Sequence changes in a nanobody against a DsrE family protein from Desulfovibrio

The target is a DsrE family protein from Desulfovibrio, and the binder is a nanobody. Nothing here has been measured: the structures and the effects of every change are computed predictions. Residues are numbered sequentially along each chain as shown.

Target sequence: MADALCLHIDANDPARLRLALKNARNYLTVVGEAPVTLLANGPAVNLFTAPNPELEAMAAELTGKGVRIELCQFALNEHKITPEQLWSCCTVVPAGMGALVEMQRKGYAYVKP

Starting nanobody, the first incumbent: QVQLVESGGGSVQAGGSLRLSCAASGNTSSILAMGWFRQAPGKEREGVAALYPFGDSTYYADSVKGRFTVSLDNAKNTVYLQMNSLKPEDTALYYCAASRYWQKGKGPPVDDYEYWGQGTQVTVSA

Modelled complex:
């Protein structure tokens, strides 16, 4: 497997999510198979509740290829987001920063688009 | 450091009921999901049911829907699996597991479960 990649977004901006998803797709296209995680914290968690057929389809495609989309539980609580509101491809972690620290300890390259 | 201890396994005739218990201790504050897995002889371990308490979200494998119910007693840090209308194909070693991850729509993948009990045997005779 190629080197692991962490993509980190924290703004409620669909353009940032689109770019991160494109980055993940392009990386996998070039390297074939690698651990890839998109981590969202702060206001970015709202992006995964909003209707957006294009971005939902991209996210589903990538998670189908093993990309993990991880959302911070503290951020979900702060923004009052319930599990029913989330896209089906989402995974929740206890704390976004904790997940980022753990991924870096495991040798993930860190990229914030 | 989360420790999980299962109890409640045993033998029962088809159509019967059992309730499994899993007591969690240690640093449980980072756990987002608890679930039950089972492994029959010669088969891979499979997810049976899982619970995500923050939204009252539950997952059930298709083979157990309508017959099994997962629940949590927060005061005791204990998750239960109520198994009704048991069938011989439910015979397996049942494991309690805990995860820092919750995946919508399905129980977390086996690889996301970090803490495991030692298992409790359930045997269902025809």
């Amino acid at each position: 497997m190629a080197d692991a990649l962490c993509l980190h977004i924290d703004a409620n901006d669909p353009a940032r999510l689109r770019l991160a998803l494109k980055n993940a797709r392009n990386y996998l296209t070039v390297v074939g198979e690698a651990p890839v995680t998109l981590l969202a914290n702060g206001p970015a968690v709202n992006l995964f509740t909003a209707p957006n057929p294009e971005l939902e389809a991209m996210a589903a495609e990538l998670t189908g290829k093993g990309v993990r989309i991880e959302l911070c539980q503290f951020a979900l609580n702060e923004h009052k987001i319930t599990p029913e509101q989330l896209w089906s491809c989402c995974t929740v972690v206890p704390a976004g920063m904790g997940a980022l620290v753990e991924m870096q300890r495991k040798g993930y390259a860190y990229v914030k688009p | 450091q989360v420790q999980l201890v299962e109890s409640g396994g045993g033998s029962v005739q088809a159509g019967g009921s059992l309730r499994l218990s899993c007591a969690a201790s240690g640093n449980t504050s980072s756990i987002l999901a608890m679930g039950w897995f089972r492994q029959a002889p010669g088969k891979e371990r499979e997810g049976v049911a899982a619970l995500y308490p923050f939204g009252d979200s539950t997952y059930y494998a298709d083979s157990v829907k309508g017959r099994f119910t997962v629940s949590l007693d927060n005061a005791k840090n204990t998750v239960y699996l109520q198994m009704n209308s048991l069938k011989p194909e439910d015979t397996a070693l049942y494991y309690c597991a805990a995860s820092r991850y919750w995946q919508k729509g399905k129980g977390p993948p086996v690889d996301d479960y970090e803490y495991w009990g030692q298992g409790t045997q359930v045997t269902v005779s025809a």

1. Carrying Y to K at position 52, G to F at 55, S to E at 57 and D to L at 112, the binder is predicted to bind far worse than the incumbent. In the incumbent, Y52 in CDR2 hydrogen-bonds to target Q73 and rests on target P83, while G55 and S57 only graze P83. D112 in CDR3 forms a salt bridge with target R68. The model does not place the variant reliably, so its new contacts are unknown. One likely factor is that leucine cannot pair with the positive charge of R68, though the four changes are not separated. The incumbent stays.

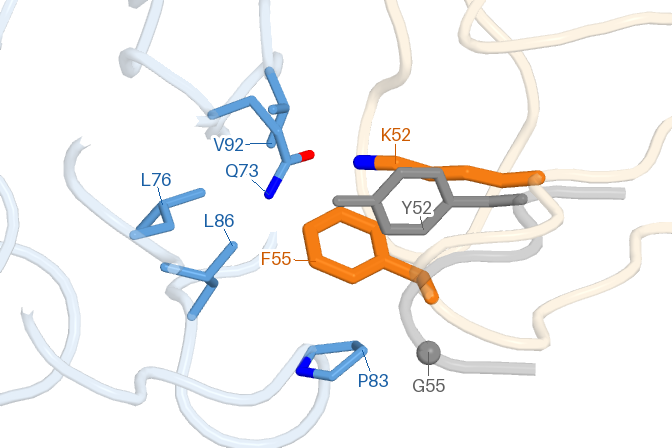
Close-up of Y52K and G55F near target residues Q73, P83 and V92, with the old side chains gray, the new ones orange and the target's residues blue. In every panel, a dashed line is a polar contact in that particular model; the text follows the consensus of the predictions, so the two can differ.

2. The affinity conferred by L to F at position 32 together with D to Y at 112 is predicted to trail that of the incumbent by a wide margin. L32 in CDR1 sits against target V92, V93 and P94, a greasy patch, and D112 again supplies the salt bridge to R68. No dependable pose exists for the pair. Phenylalanine is also greasy, so its larger, rigid ring may fit poorly; tyrosine at 112 gives up the negative charge. Either change could be responsible. The incumbent stays.

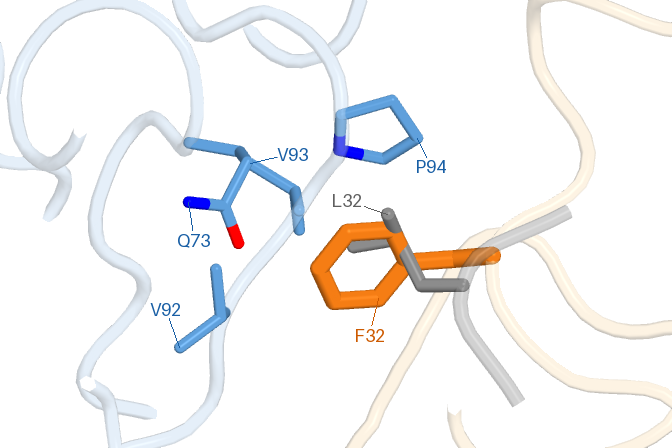
Close-up of L32F near target residues Q73, V92, V93 and P94.

3. Consider F to P at position 54, R to Y at 100, Y to E at 101 and E to D at 114. Relative to the incumbent, the predicted affinity of this binder for the target is raised. P54 in CDR2 still rests on target Q73, as F54 did. In CDR3, Y100 gives up R100's salt bridge with target E102 and touches V92, V93 and P94 only lightly. E101 keeps the contact with T91 and V93 and adds a salt bridge with R68, despite lying near the like-charged E70. E114 sat close to E102, also a like charge; D114 has no lasting contact. S30 in CDR1 now rests on P94. The new charge pair with R68 plausibly helps, but the four changes arrive together. This design becomes the incumbent.

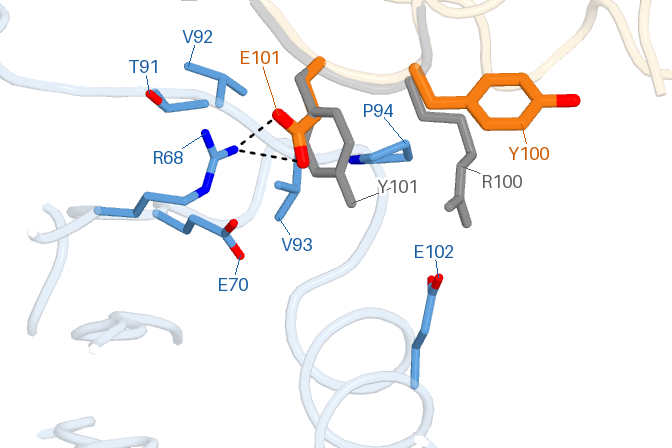
Close-up of Y101E and R100Y near target residues R68, E70, T91, V93 and E102.

4. The binder bearing S to R at position 57 and W to F at 102 is predicted to stick to the target worse than the incumbent. R57 in CDR2 keeps S57's contact with P83 and gains a salt bridge with target E84. F102 in CDR3 retains what W102 had: packing on P83 and V92, and a backbone-to-backbone hydrogen bond with V92. Nearby, the K104 side chain gains contact with P83 but loses its hydrogen bond to the backbone of E84. The smaller ring of phenylalanine may bury less surface, yet the contacts do not settle the matter. The incumbent stays.

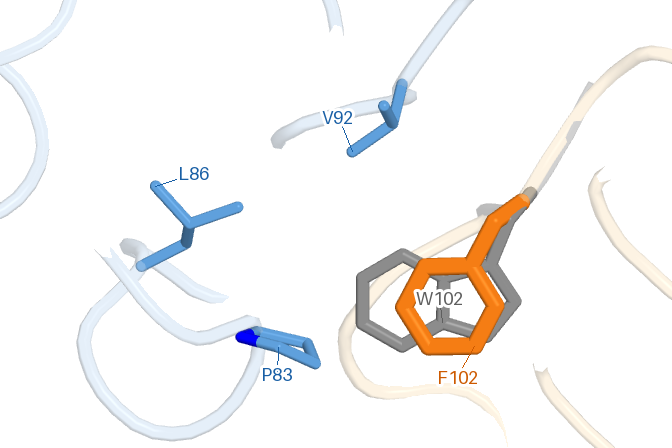
Close-up of W102F near target residues P83, L86 and V92.

5. Carrying S to Y at position 30, Y to R at 52, Y to K at 100 and K to W at 104, the binder is predicted to bind far worse than the incumbent. Three of these positions hold established contacts: S30 on P94, Y52 on Q73 and P83, and K104 in CDR3. The K104 side chain hydrogen-bonds to the backbone of P83, E84 and L86 and lies against L86 and S88; its own backbone bonds to that of C90. The variant's pose is too uncertain to read. Tryptophan lacks lysine's charged amine, a probable handicap here, but the changes are not separated. The incumbent stays.

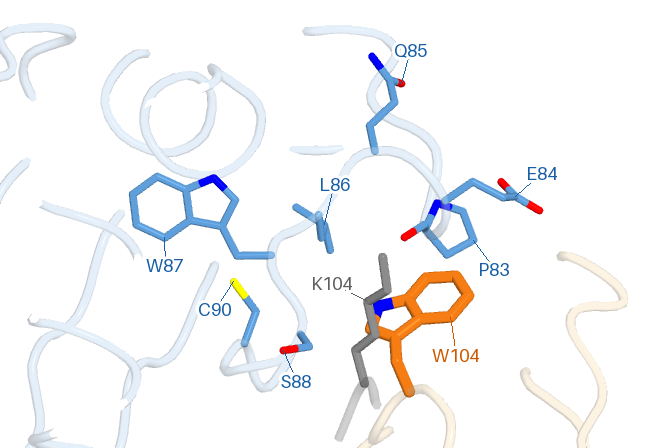
Close-up of K104W near target residues P83, E84, L86, S88 and C90, with the variant laid onto the earlier design's pose.

6. The affinity conferred by L to M at position 32 and Y to W at 52 is predicted to fall far short of the incumbent's. L32 touches Q73, V92, V93 and P94; Y52 hydrogen-bonds to Q73 and covers P83. The model gives no trustworthy placement for the replacements. Both are still largely greasy, so shape and size may matter at these positions, not just greasiness. Which change costs more is unknown. The incumbent stays.

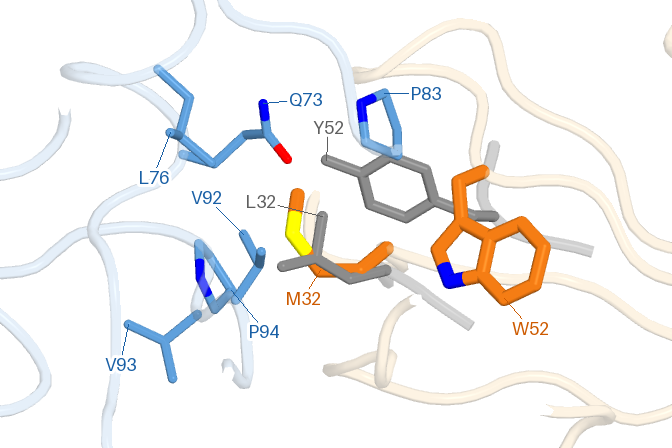
Close-up of L32M and Y52W near target residues Q73, P83, V92, V93 and P94.

7. Consider Y to R at position 52 and E to R at 101. Relative to the incumbent, the predicted affinity of this binder for the target is greatly lowered. E101 forms the salt bridge with R68 and lies along T91 and V93, with E70 close by; Y52 keeps its usual hold on Q73 and P83. The new pose cannot be relied on. Arginine at 101 reverses the charge facing R68, which would be expected to repel, though the change at 52 may contribute as much. The incumbent stays.

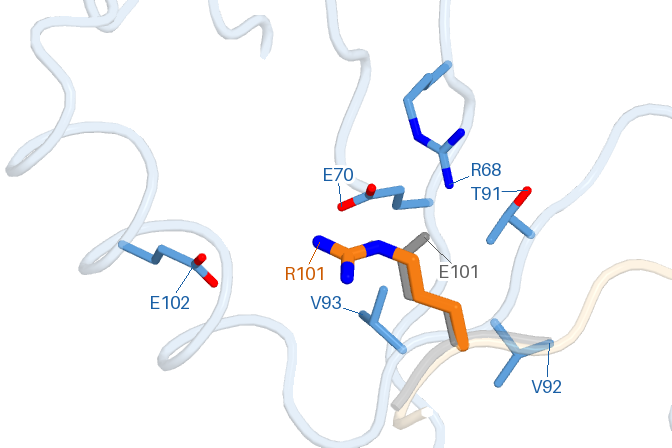
Close-up of E101R near target residues R68, E70, T91 and V93.

8. The binder bearing G to D at position 55, D to G at 56, S to G at 57 and Q to N at 103 is predicted to stick to the target far worse than the incumbent. The old contacts here are few: S57 rests on P83, Q103 in CDR3 brushes C90 and T91, and G55 and D56 have no lasting contact. The variant's own contacts remain unresolved. So little direct contact is at stake that the contacts do not explain so large a loss. The incumbent stays.

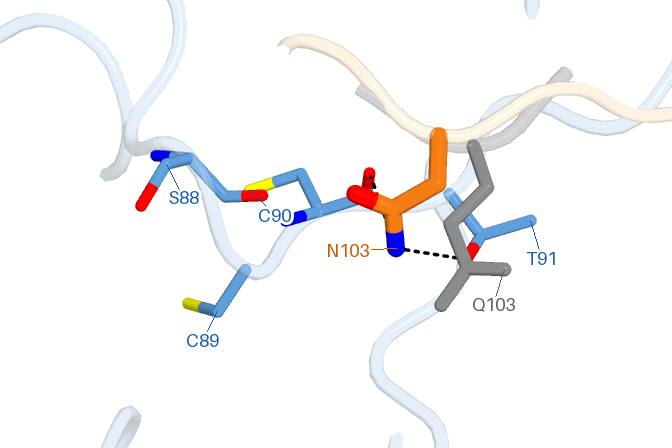
Close-up of Q103N near target residues S88, C89, C90 and T91.

9. Carrying Y to F at position 52, W to V at 102, Q to F at 103 and K to E at 104, the binder is predicted to bind far worse than the incumbent. The changes fall on Y52's hydrogen bond to Q73, W102's packing on P83 and V92, Q103's light touch on C90 and T91, and K104's hydrogen bonds to the target backbone. No clear pose emerges. Glutamate at 104 would put a negative charge near target E84, a likely penalty, but the other three changes may matter too. The incumbent stays.

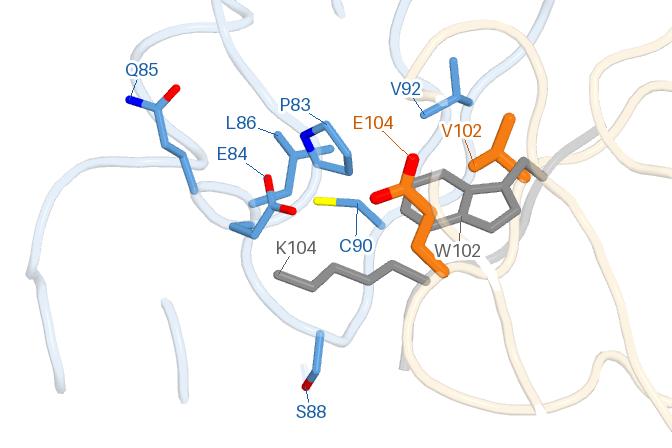
Close-up of K104E and W102V near target residues P83, E84, L86, C90 and V92, with the variant laid onto the earlier design's pose.

10. The affinity conferred by L to R at position 32 and G to S at 105 is predicted to trail that of the incumbent by a wide margin. L32 lies on Q73, V92, V93 and P94, while G105 in CDR3 merely grazes S88. The variant's contacts cannot be read with confidence. A charged arginine is poorly suited to a patch made mostly of valine and proline, which probably accounts for much of the loss. The incumbent stays.

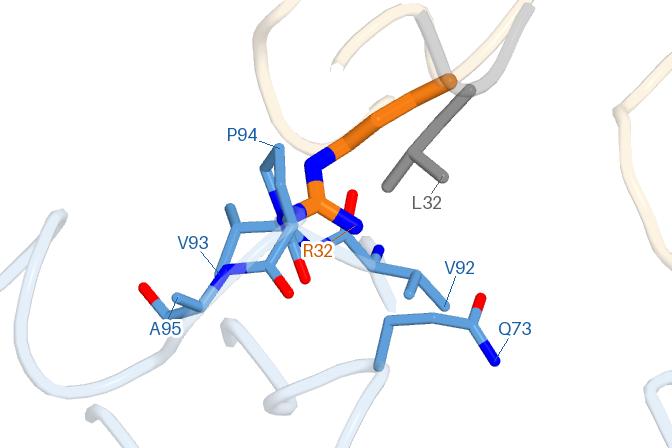
Close-up of L32R near target residues Q73, V92, V93 and P94, with the variant laid onto the earlier design's pose.

11. Consider P to L at position 108 and P to T at 109. Relative to the incumbent, the predicted affinity of this binder for the target is greatly raised. Neither position, both in CDR3, has a lasting contact with the target before or after. Elsewhere in the loop, the Q103 side chain gains a hydrogen bond to the backbone of S88, and K104 now lies against E84. K104 also loses its bond to the P83 backbone, its packing on L86 and its backbone pairing with C90. Proline restricts the backbone, so removing two may let the loop settle differently; the contacts alone do not explain the size of the gain. This design becomes the incumbent.

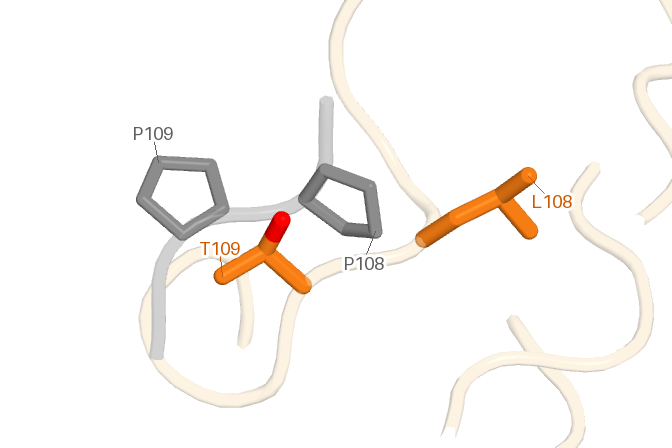
Close-up of P108L and P109T, with no target residue close enough to be drawn.

12. The binder bearing S to Y at position 30, L to I at 32, Y to R at 52 and G to Y at 55 is predicted to stick to the target far worse than the incumbent. S30 rests on P94, L32 covers Q73, V92, V93 and P94, and Y52 both bonds to and packs on Q73 while touching P83. G55 is barely in contact. The model leaves the new arrangement undefined. Isoleucine is as greasy as leucine but branches differently, so fit may count at 32; the combination hides each share. The incumbent stays.

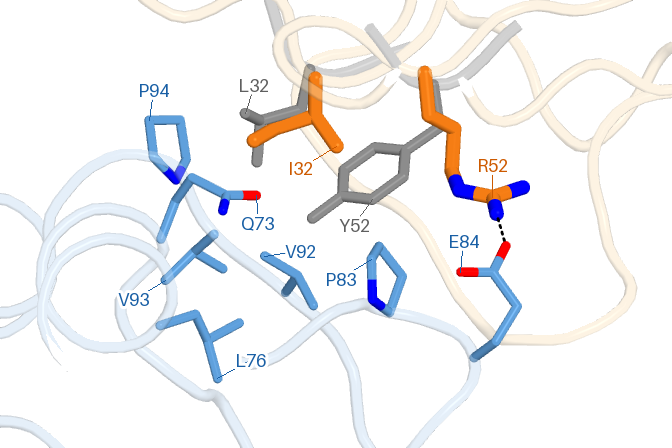
Close-up of L32I and Y52R near target residues Q73, P83, V92, V93 and P94.

13. Carrying Y to D at position 52 and W to M at 102, the binder is predicted to bind far worse than the incumbent. The two old aromatic side chains both lie on P83, with Y52 also engaging Q73 and W102 also covering V92. Their replacements have no dependable pose. Neither aspartate nor methionine offers an aromatic face, a plausible reason for the loss, though the two effects cannot be told apart. The incumbent stays.

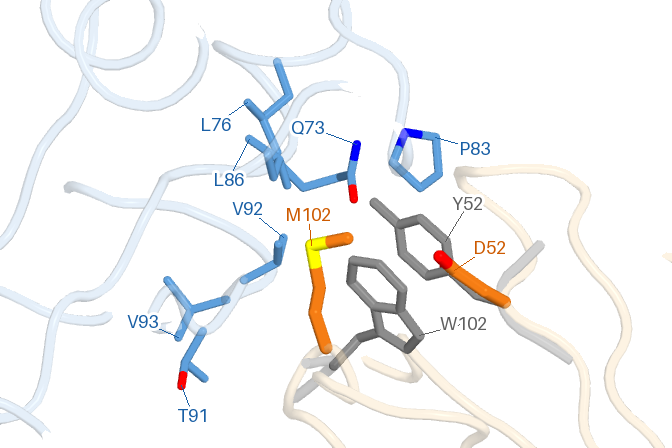
Close-up of W102M and Y52D near target residues Q73, P83, V92 and V93, with the variant laid onto the earlier design's pose.

14. The affinity conferred by S to D at position 30 and Y to R at 52 is predicted to be far below that of the incumbent. S30 contributes its contact with P94, and Y52 its hydrogen bond to Q73 and packing on Q73 and P83. What replaces them is not resolved. Both new side chains are charged, and neither P94 nor P83 offers a charge to pair with, so a mismatch is likely. The incumbent stays.

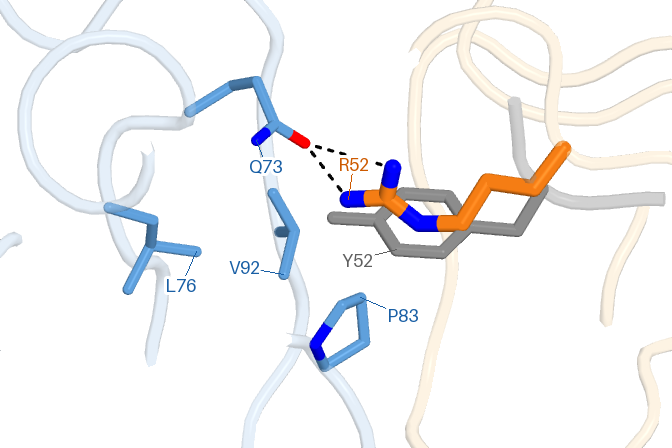
Close-up of Y52R near target residues Q73, L76, P83 and V92.

15. Consider L to G at position 32 and G to Y at 55. Relative to the incumbent, the predicted affinity of this binder for the target is greatly lowered. Here the contacts can be read. G32 loses all of L32's contacts. Y55 hydrogen-bonds to Q73 and to the backbone of I81, and packs on Q73 and P83, but Y52 loses its own bond to Q73 and its contact with P83. Y100 gains P94, E101 gains V93, and W102 gains a hydrogen bond to Q73. The loss of leucine's greasy surface probably outweighs these gains. The incumbent stays.

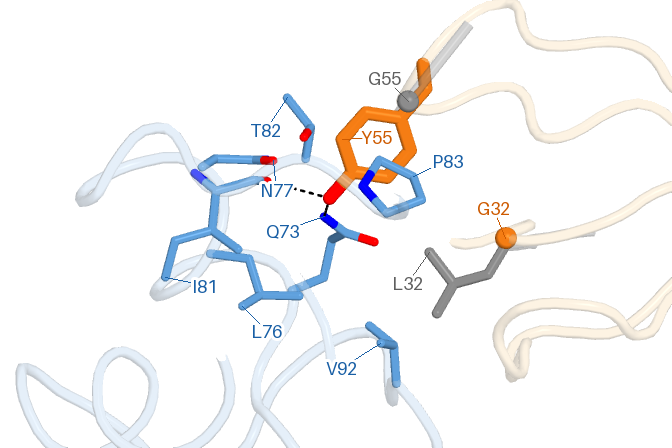
Close-up of G55Y and L32G near target residues Q73, I81, P83 and V92.

16. The binder bearing S to W at position 30 and K to H at 104 is predicted to stick to the target far worse than the incumbent. W30 keeps P94 and adds target F74. The H104 side chain hydrogen-bonds to the backbone of P83 and L86, where K104 used E84 and L86, and it packs on P83, L86, W87 and S88; its backbone pairs with C90. Y59 gains a hydrogen bond to E84 and E101 gains V93, while Q103 loses its bond to S88. Histidine is a weaker positive charge than lysine beside E84, but more contacts with a worse outcome leave the result largely unexplained. The incumbent stays.

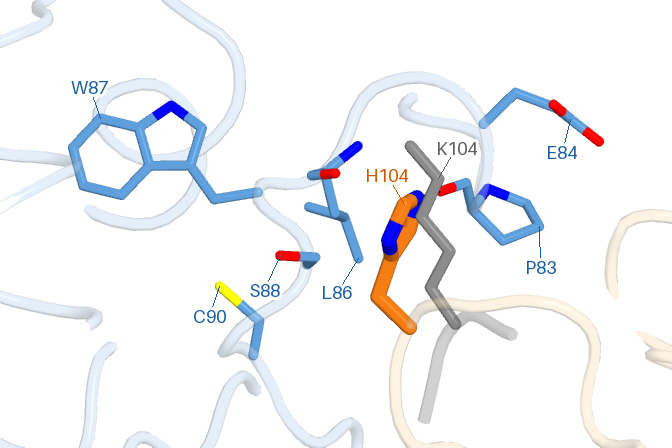
Close-up of K104H near target residues P83, E84, L86, S88 and C90.

17. Carrying S to Q at position 30 and Y to T at 52, the binder is predicted to bind far worse than the incumbent. Q30 still rests on P94, as S30 did. T52 has no lasting contact, so Y52's bond to Q73 and its cover over Q73 and P83 are gone; S57 gains a hydrogen bond to E84. Threonine is small and not aromatic, which probably leaves this spot underfilled, although the change at 30 is not excluded. The incumbent stays.

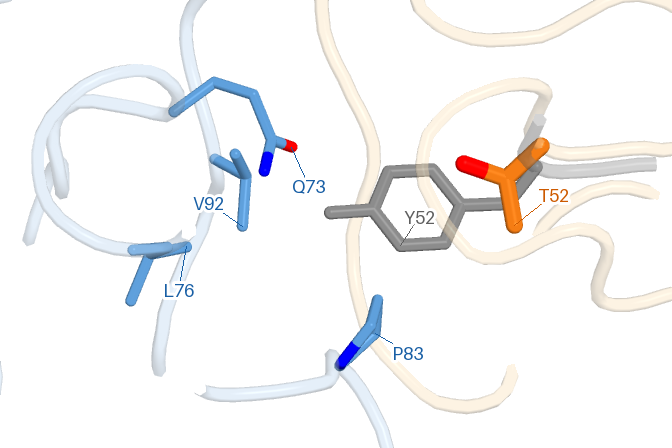
Close-up of Y52T near target residues Q73, L76, P83 and V92.

The best design overall is therefore the one from trial 11, which also carries the changes of trial 3. It is predicted to bind far better than the starting nanobody, with moderate confidence in its modelled interface.

Final design: QVQLVESGGGSVQAGGSLRLSCAASGNTSSILAMGWFRQAPGKEREGVAALYPPGDSTYYADSVKGRFTVSLDNAKNTVYLQMNSLKPEDTALYYCAASYEWQKGKGLTVDDYDYWGQGTQVTVSA

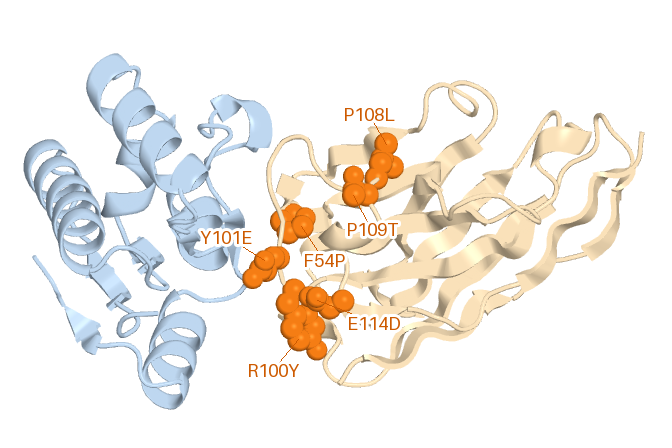
The whole final complex, with the target pale blue, the binder pale orange and the side chains that differ from the start shown as orange spheres.

What this target wants from a binder, as far as the predictions go, is a greasy and aromatic surface flanked by well-placed charges. At position 32 they favor leucine against V92, V93 and P94: phenylalanine, methionine, isoleucine, arginine and glycine all appear in designs that fare far worse. At 52 they favor tyrosine, which reaches both Q73 and P83; lysine, arginine, tryptophan, phenylalanine, aspartate and threonine all accompany large losses. At 102 they favor tryptophan over P83 and V92, with phenylalanine in a plainly worse design and valine and methionine in far worse ones.

Charge matters at two further positions. Glutamate at 101 can pair with R68, and arginine there is best avoided. Lysine at 104 suits the exposed backbone around E84 and L86; tryptophan, glutamate and histidine all come with large losses. At 30, the small serine against P94 is the safest choice, since tyrosine, aspartate, tryptophan and glutamine appear only in poorer designs. Positions 108 and 109 show that residues without target contact can still matter: leucine and threonine are favored there over two prolines.

These lessons keep a common doubt. Every trial combines several changes, so no position's effect is isolated, and repeated losses at one position are suggestive rather than conclusive. The predictions favor keeping L32, Y52, W102 and K104 while exploring the parts of CDR3 that do not touch the target.